# Nanobody mutations against an HTH hxlR-type protein

The target was an HTH hxlR-type domain-containing protein from Bacteroidota.

Target sequence: MKNNTNADEQEFTNQDFSDIVENNCPMTNTLKVIGGKWKLLILHAIMSECPARFGELKKKMKDITQTTLTAQLRELERDGILSRKIYAETPPKVEYKLTPLGETLVPVINTIIAWGNTYCKSNL

Starting nanobody, numbered sequentially rather than by an antibody scheme: QLQLVESGGGLVQAGGSLRLSCTASGSSGPTGWFRQGPGKEREFVAYINGGDGRTYYADSVKGRFTISRDNAKNTLYLQMNSLKSEDTAVYYCAADGESGSSNLVWGKGTRVTVSS

Here is the predicted structure of the unmutated complex.
């Protein structure tokens, strides 16, 4: 007797989705910006070494592909969380850093980390 | 040496308008506005991306405030319309630090008081 399977059809309606978006649900807005497998990990890495270079991020995150890392960074830049600066040096230097908007996420991420430590004893 | 100077604050009636300015003395231009109301923590107001000019706003000011830049004057603006008493705060501008620096640079702030 699994109510979840019977509710799947009802969970995904135009009205339900519209209500969530129109209500400006804070969790939905948060997930649009920092949701997914990689973005919180990228932001955590940048918080610990800012500004951050692409190569250093790739080293810290062993399982991410270069293509995926590039896409994730571009989305964070598009959403105003990171800025990317390219310096015309030899070789060219590319740095990522938190924007004024992105800095507002620091306490949020630190709280997530603190909860993770409580849940799992083998933590960072 | 980057320094930020805000101006344009003052006393205004509810429903009124003010325009804040922030001029930078260094090579990095200001890109963001924050505010701190009485007894409250500093909160984000608006940000403008220096490259593509995209703008971002706190929900509390969307539709009423407009951020903009004049790159030639290295000046950041905040046009504040339809002001409310809850907009009363000291407004700070922020800029990215110099190359290699992780710290934001803050101005000293300009006071905005909205009377009902």
């Amino acid at each position: 007797m699994k109510n979840n399977t019977n509710a799947d059809e009802q969970e995904f309606t135009n009205q339900d989705f519209s209500d969530i978006v129109e209500n400006n649900c804070p969790m939905t807005n948060t997930l649009k910006v920092i949701g997914g497998k990689w973005k919180l990990l990228i932001l955590h890495a940048i918080m610990s070494e800012c500004p951050a270079r692409f190569g250093e991020l790739k080293k810290k995150m062993k399982d991410i592909t270069q293509t995926t890392l590039t896409a994730q960074l571009r989305e964070l830049e598009r959403d105003g969380i990171l800025s990317r600066k390219i310096y015309a040096e030899t070789p060219p230097k590319v740095e990522y850093k938190l924007t004024p908007l992105g800095e507002t996420l620091v306490p949020v991420i630190n709280t997530i980390i603190a909860w993770g430590n409580t849940y799992c004893k083998s933590n960072l | 040496q980057l320094q930020l100077v805000e101006s344009g604050g003052g006393l205004v009636q509810a429903g009124g308008s003010l325009r804040l300015s922030c001029t930078a003395s260094g090579s990095s231009g200001p890109t963001g506005w924050f505010r701190q109301g009485p007894g409250k923590e500093r909160e984000f107001v608006a940000y403008i991306n220096g490259g593509d000019g995209r703008t971002y706003y706190a929900d509390s000011v969307k539709g009423r405030f407009t951020i903009s830049r004049d790159n030639a004057k290295n000046t950041l603006y905040l046009q504040m319309n339809s002001l409310k008493s809850e907009d009363t705060a000291v407004y700070y501008c922020a800029a990215d630090g110099e190359s290699g620096s992780s710290n934001l640079v803050w101005g000293k702030g300009t006071r905005v008081t909205v009377s009902s």

All structures and outcomes described here were computed, and none was measured in an experiment.

## The CDR loops

Trial 1, S99G in CDR3, was predicted to weaken binding. The binder's Ser99 had formed a hydrogen bond with Tyr87 on a target strand, whereas glycine made no lasting contact. Farther away, binder Arg54 stopped resting against target Arg78. Losing the serine hydroxyl probably removed a tether, and glycine may also have loosened the loop.

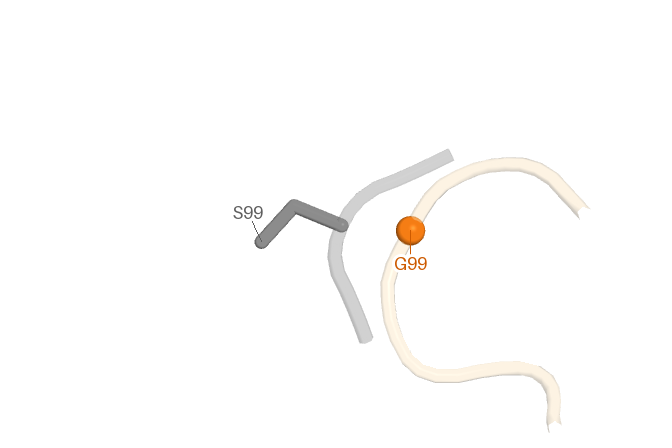
S99G, with the old binder laid onto the new pose and no target residue near enough to draw; close-ups show the old side chain in gray, the new one in orange and target residues in blue. In every panel, a dashed line is a polar contact in that particular model; the description keeps to bonds found in a majority of the models.

In trial 2, G29Q in CDR1 left predicted affinity about the same. Neither glycine nor glutamine held a steady contact with the target, so the added amide apparently had no partner. The starting design remained the parent.

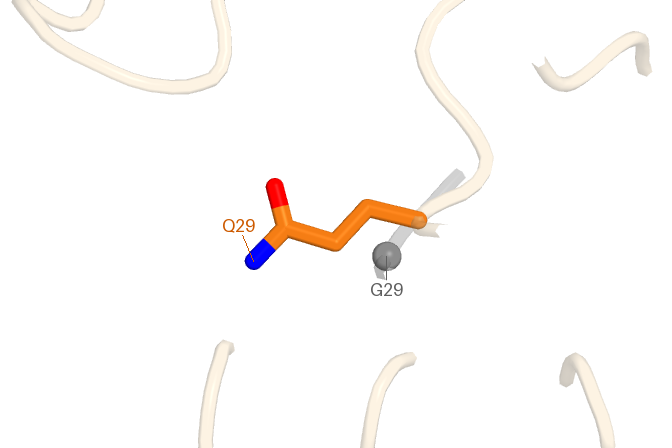
G29Q, with no target residue close enough to be drawn.

Trial 3, G100Y in CDR3, scored far below the parent. Binder Gly100 had only grazed target Pro51, and with tyrosine the nanobody could not be placed confidently on the target. There may have been no room for a ring, or the loop may have needed a backbone shape that glycine adopts easily.

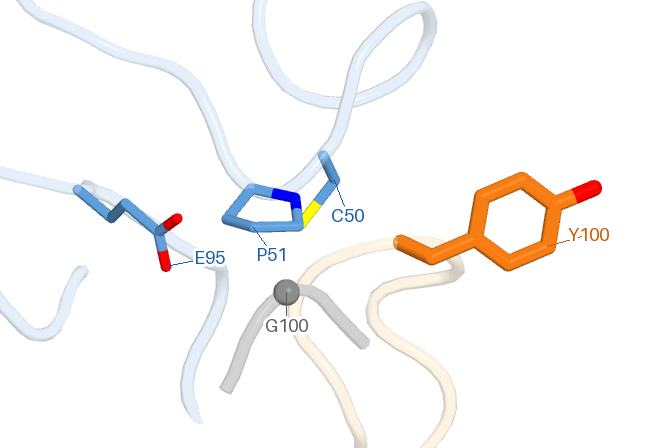
G100Y laid onto the earlier design's pose, with target Cys50, Pro51 and Glu95.

With G50E in CDR2, trial 4 gave stronger predicted binding. Binder Gly50 had made no stable contact, but Glu50 formed a salt bridge with Lys85 on a target strand. CDR3 gained contacts too: binder Asp96 paired with the same lysine, binder Glu98 made a backbone hydrogen bond with target Lys97, and binder Ser99 hydrogen-bonded to target Lys93. An acidic side chain seemed to suit this lysine-rich surface. The variant became the parent.

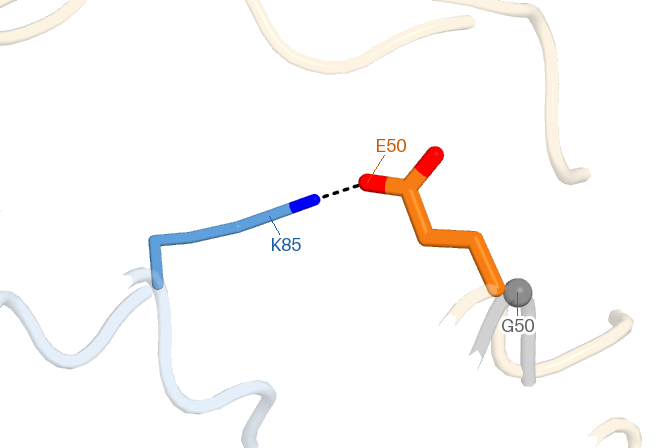
G50E, shown with target Lys85.

Predicted affinity was far lower after R54G, the CDR2 mutation of trial 5. Binder Arg54 had lain against Arg78 of a target helix and hydrogen-bonded to its backbone. The glycine variant had no reliable pose, which suggested that the long arginine side chain helped anchor the nanobody on this helix.

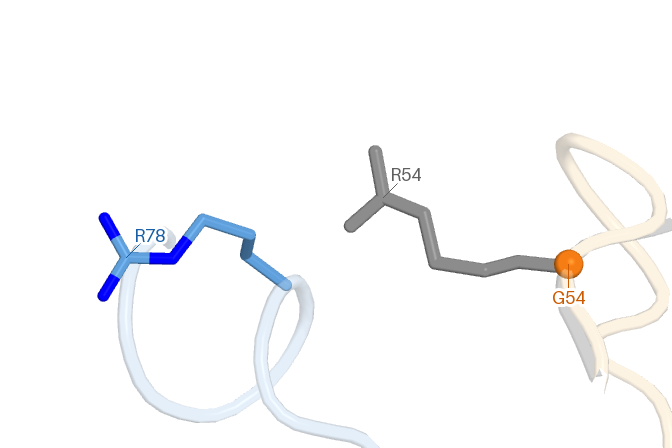
R54G laid onto the earlier design's pose, with target Arg78.

Trial 6 introduced S102R in CDR3, and the variant scored above the parent. Binder Ser102 had sat against Cys50 in a target loop, while arginine lay against Met47 in a target helix. No salt bridge appeared, so the gain plausibly came from reach, since the hydrocarbon stretch of arginine can cover a nonpolar neighbour. S102R was carried forward with G50E.

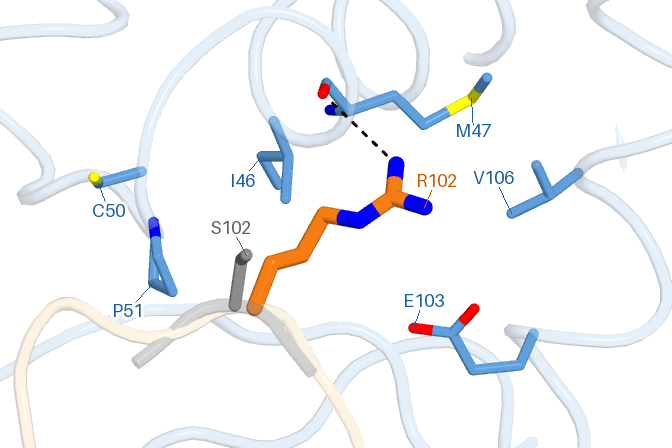
S102R among target residues including Met47, Cys50, Pro51 and Glu103.

## The strands flanking CDR2

The Y56T variant of trial 7 was expected to be a far weaker binder. Tyr56, just after the binder's CDR2, had hydrogen-bonded to the backbone of target Arg78 and fitted against target Arg78, Asp79, Gly80 and Leu101. With threonine, no dependable pose emerged. Threonine also carries a hydroxyl, but it probably lacked both the reach and the broad surface of tyrosine.

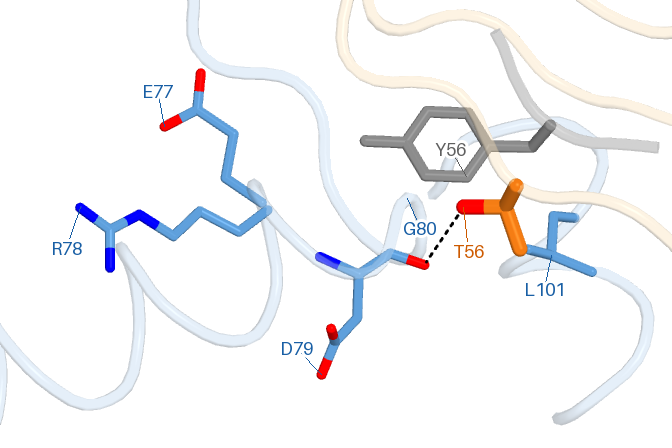
Y56T, with target Glu77, Arg78, Asp79, Gly80 and Leu101.

In trial 8, Y47F, just before CDR2, lowered predicted affinity. Phenylalanine touched target Gly80, Thr99 and Pro100 just as binder Tyr47 had, so the contacts did not explain why removing the hydroxyl mattered. The parent kept its tyrosine.

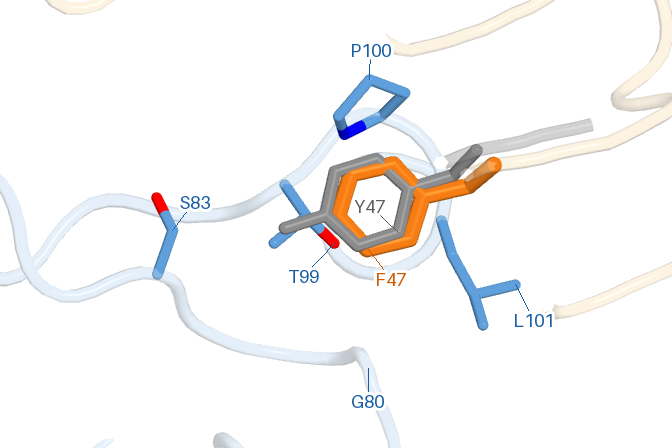
Y47F, with target Gly80, Ser83, Thr99, Pro100 and Leu101.

## CDR3 and the facing target surface

Trial 9, D96E in CDR3, was predicted to strengthen binding. Binder Asp96 had leaned on target Lys85 and formed a salt bridge with it. Glutamate preserved this, added a hydrogen bond to target Ser83 and a backbone hydrogen bond with target Lys97, and settled against target Thr99 and Pro100. The charge was unchanged, so the extra methylene presumably let the acid reach its partners more comfortably. D96E joined G50E and S102R in the parent.

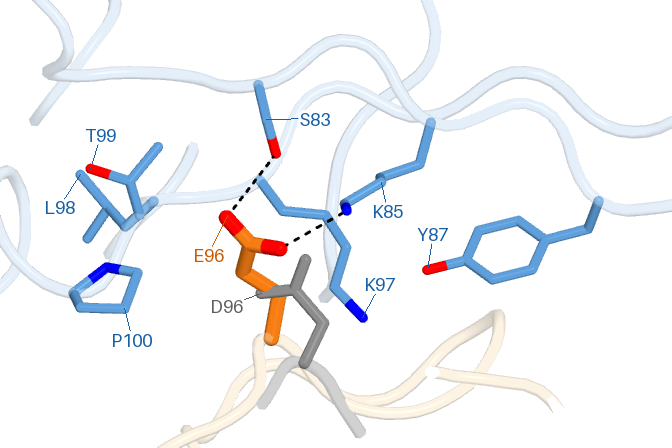
D96E among target residues including Ser83, Lys85, Lys97, Thr99 and Pro100.

At the same position, E96W in trial 10 scored far below the parent. Tryptophan spread over target Ser83, Lys97, Leu98, Thr99 and Pro100, and binder Thr31 came to touch target Pro100. However, the glutamate's salt bridge to target Lys85 and its hydrogen bonds were gone. A large nonpolar surface appeared to be a poor substitute for those polar interactions.

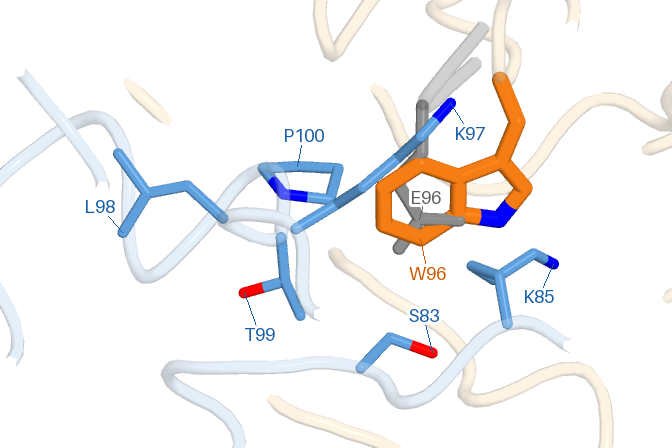
E96W, with target Ser83, Lys85, Lys97, Leu98, Thr99 and Pro100.

Predicted binding was essentially unchanged by R102Y in trial 11. In this parent, binder Arg102 rested on target Cys50. Tyrosine covered a wider nonpolar patch of target Met47, Cys50, Leu98 and Val106, and the backbones of binder Gly100 and Ser101 hydrogen-bonded to that of target Cys50. Meanwhile, binder Glu50 and Glu96 lost their salt bridges to target Lys85, and Glu96 no longer lay against it. The gains and losses may have cancelled. The parent retained Arg102.

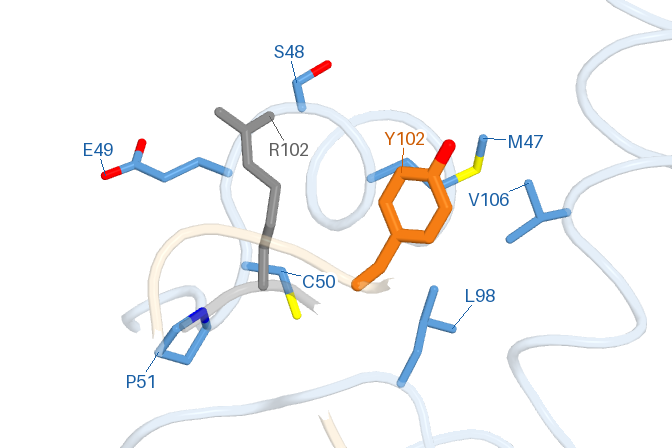
R102Y among target residues including Met47, Cys50, Leu98 and Val106.

## CDR2, its flanks and the target helices

Trial 12 tested Y47Q, and predicted binding was weaker. Binder Tyr47 had covered target Gly80, Thr99, Pro100 and Leu101. Glutamine hydrogen-bonded to target Thr99 and the backbones of target Gly80 and Leu101, but its packing was confined to that leucine. Binder Ala94 met target Pro100, while binder Glu96 lost its backbone hydrogen bond with target Lys97. The new polar contacts seemingly could not make up for the missing ring.

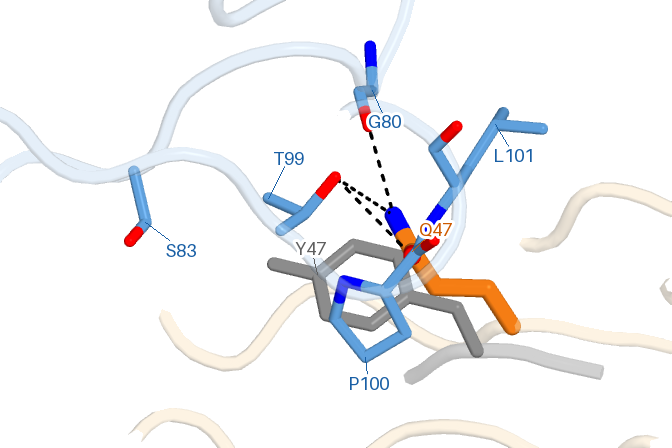
Y47Q, with target Gly80, Ser83, Thr99, Pro100 and Leu101.

R54D, in trial 13, was predicted to weaken binding greatly. The parent's Arg54 hydrogen-bonded to the backbone of target Arg78, and the aspartate variant could not be positioned with confidence. An acid near a target arginine might look attractive, but aspartate is short and cannot donate a side-chain hydrogen bond to a backbone carbonyl. Glycine had fared similarly, pointing to the loss of arginine as the shared cause.

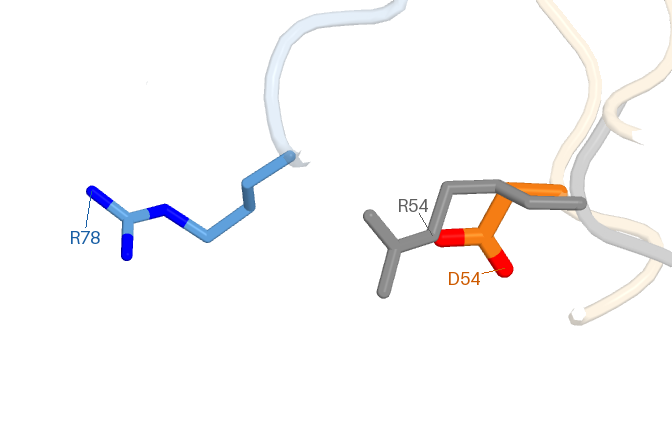
R54D laid onto the earlier design's pose, with target Arg78.

In trial 14, Y56P gave far lower predicted affinity. It removed the binder tyrosine that bonded to the backbone of target Arg78 and lay against target Asp79, Gly80 and Leu101, and no trustworthy pose was found. As with threonine, losing those contacts was the likely cause, though proline may also have distorted the binder's strand.

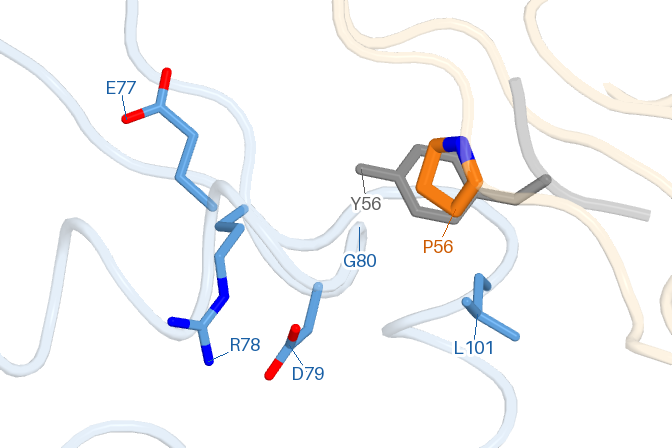
Y56P, with target Glu77, Arg78, Asp79, Gly80 and Leu101.

Trial 15, Y47S, scored far below the parent. Where binder Tyr47 had spanned target Gly80, Thr99, Pro100 and Leu101, serine merely brushed the leucine. Binder Glu96 lost its backbone hydrogen bond with target Lys97, and binder Arg54 came close to the like charge of target Arg78, although binder Arg102 gained a hydrogen bond to the backbone of target Met47. Phenylalanine and glutamine had cost less, suggesting that filling this space mattered and a hydroxyl alone was insufficient.

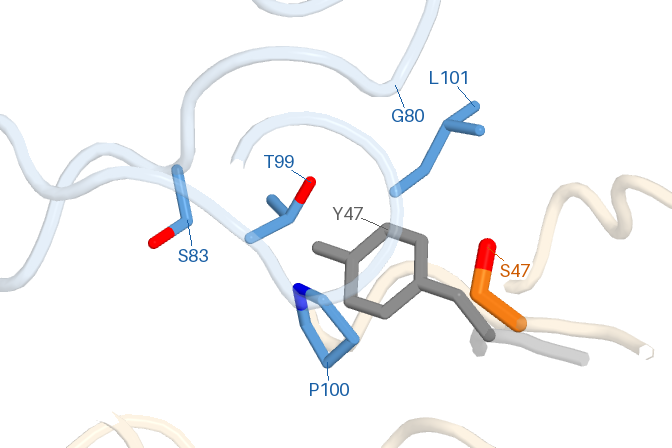
Y47S, with target Gly80, Ser83, Thr99, Pro100 and Leu101.

With Y56K, the nanobody of trial 16 was expected to be a much weaker binder. Lysine might in principle have paired with target Asp79, but the variant found no convincing pose. Like threonine and proline, it probably could not reproduce the way binder Tyr56 lay against target Asp79, Gly80 and Leu101 while bonding to the backbone of target Arg78. The parent was unchanged.

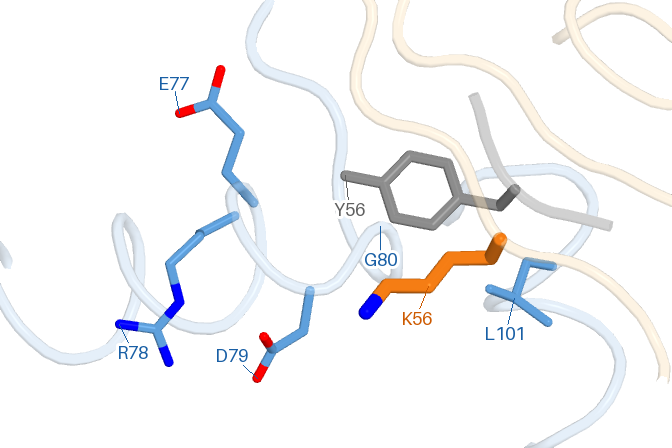
Y56K, with target Glu77, Arg78, Asp79, Gly80 and Leu101.

## The whole interface

The best design came from trial 9 and carried G50E, D96E and S102R. Its predicted binding was far stronger than that of the starting nanobody, and its interface was modelled with moderate confidence.

Final sequence: QLQLVESGGGLVQAGGSLRLSCTASGSSGPTGWFRQGPGKEREFVAYINEGDGRTYYADSVKGRFTISRDNAKNTLYLQMNSLKSEDTAVYYCAAEGESGSRNLVWGKGTRVTVSS

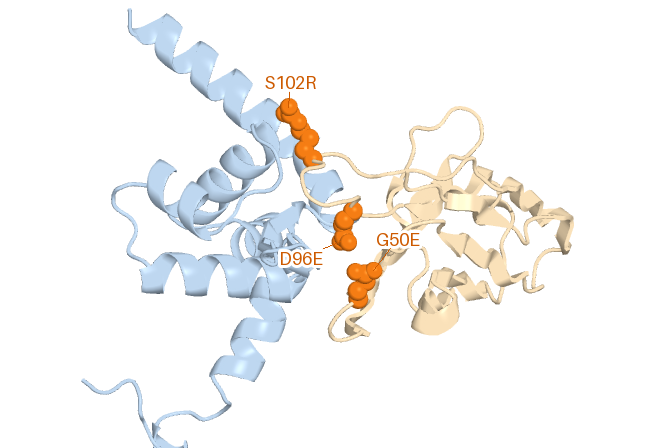
The final complex, with the target in pale blue, the binder in pale orange and the side chains that differ from the start as orange spheres.

The predictions favored an aromatic binder face against the target surface around Gly80, Pro100 and Leu101. Tyrosine outperformed every replacement tried at binder positions 47 and 56, and binder Arg54 and Tyr56 held the backbone of target Arg78. Binder Phe34, Phe44 and Leu104 added nonpolar contacts around target Pro100 and the helix after it, but were never varied.

Along the target strands, the predictions favored glutamate at binder positions 50 and 96, where it could reach target Lys85. They also favored the binder's Ser99 over glycine and its Gly100 over tyrosine. Binder position 102 seemed to prefer a large side chain near target Met47 and Cys50, with arginine and tyrosine about equal.

The changes to avoid in the binder, according to these models, were small or acidic residues at 54, loss of the tyrosines at 47 and 56, and bulky rings at 96 or 100.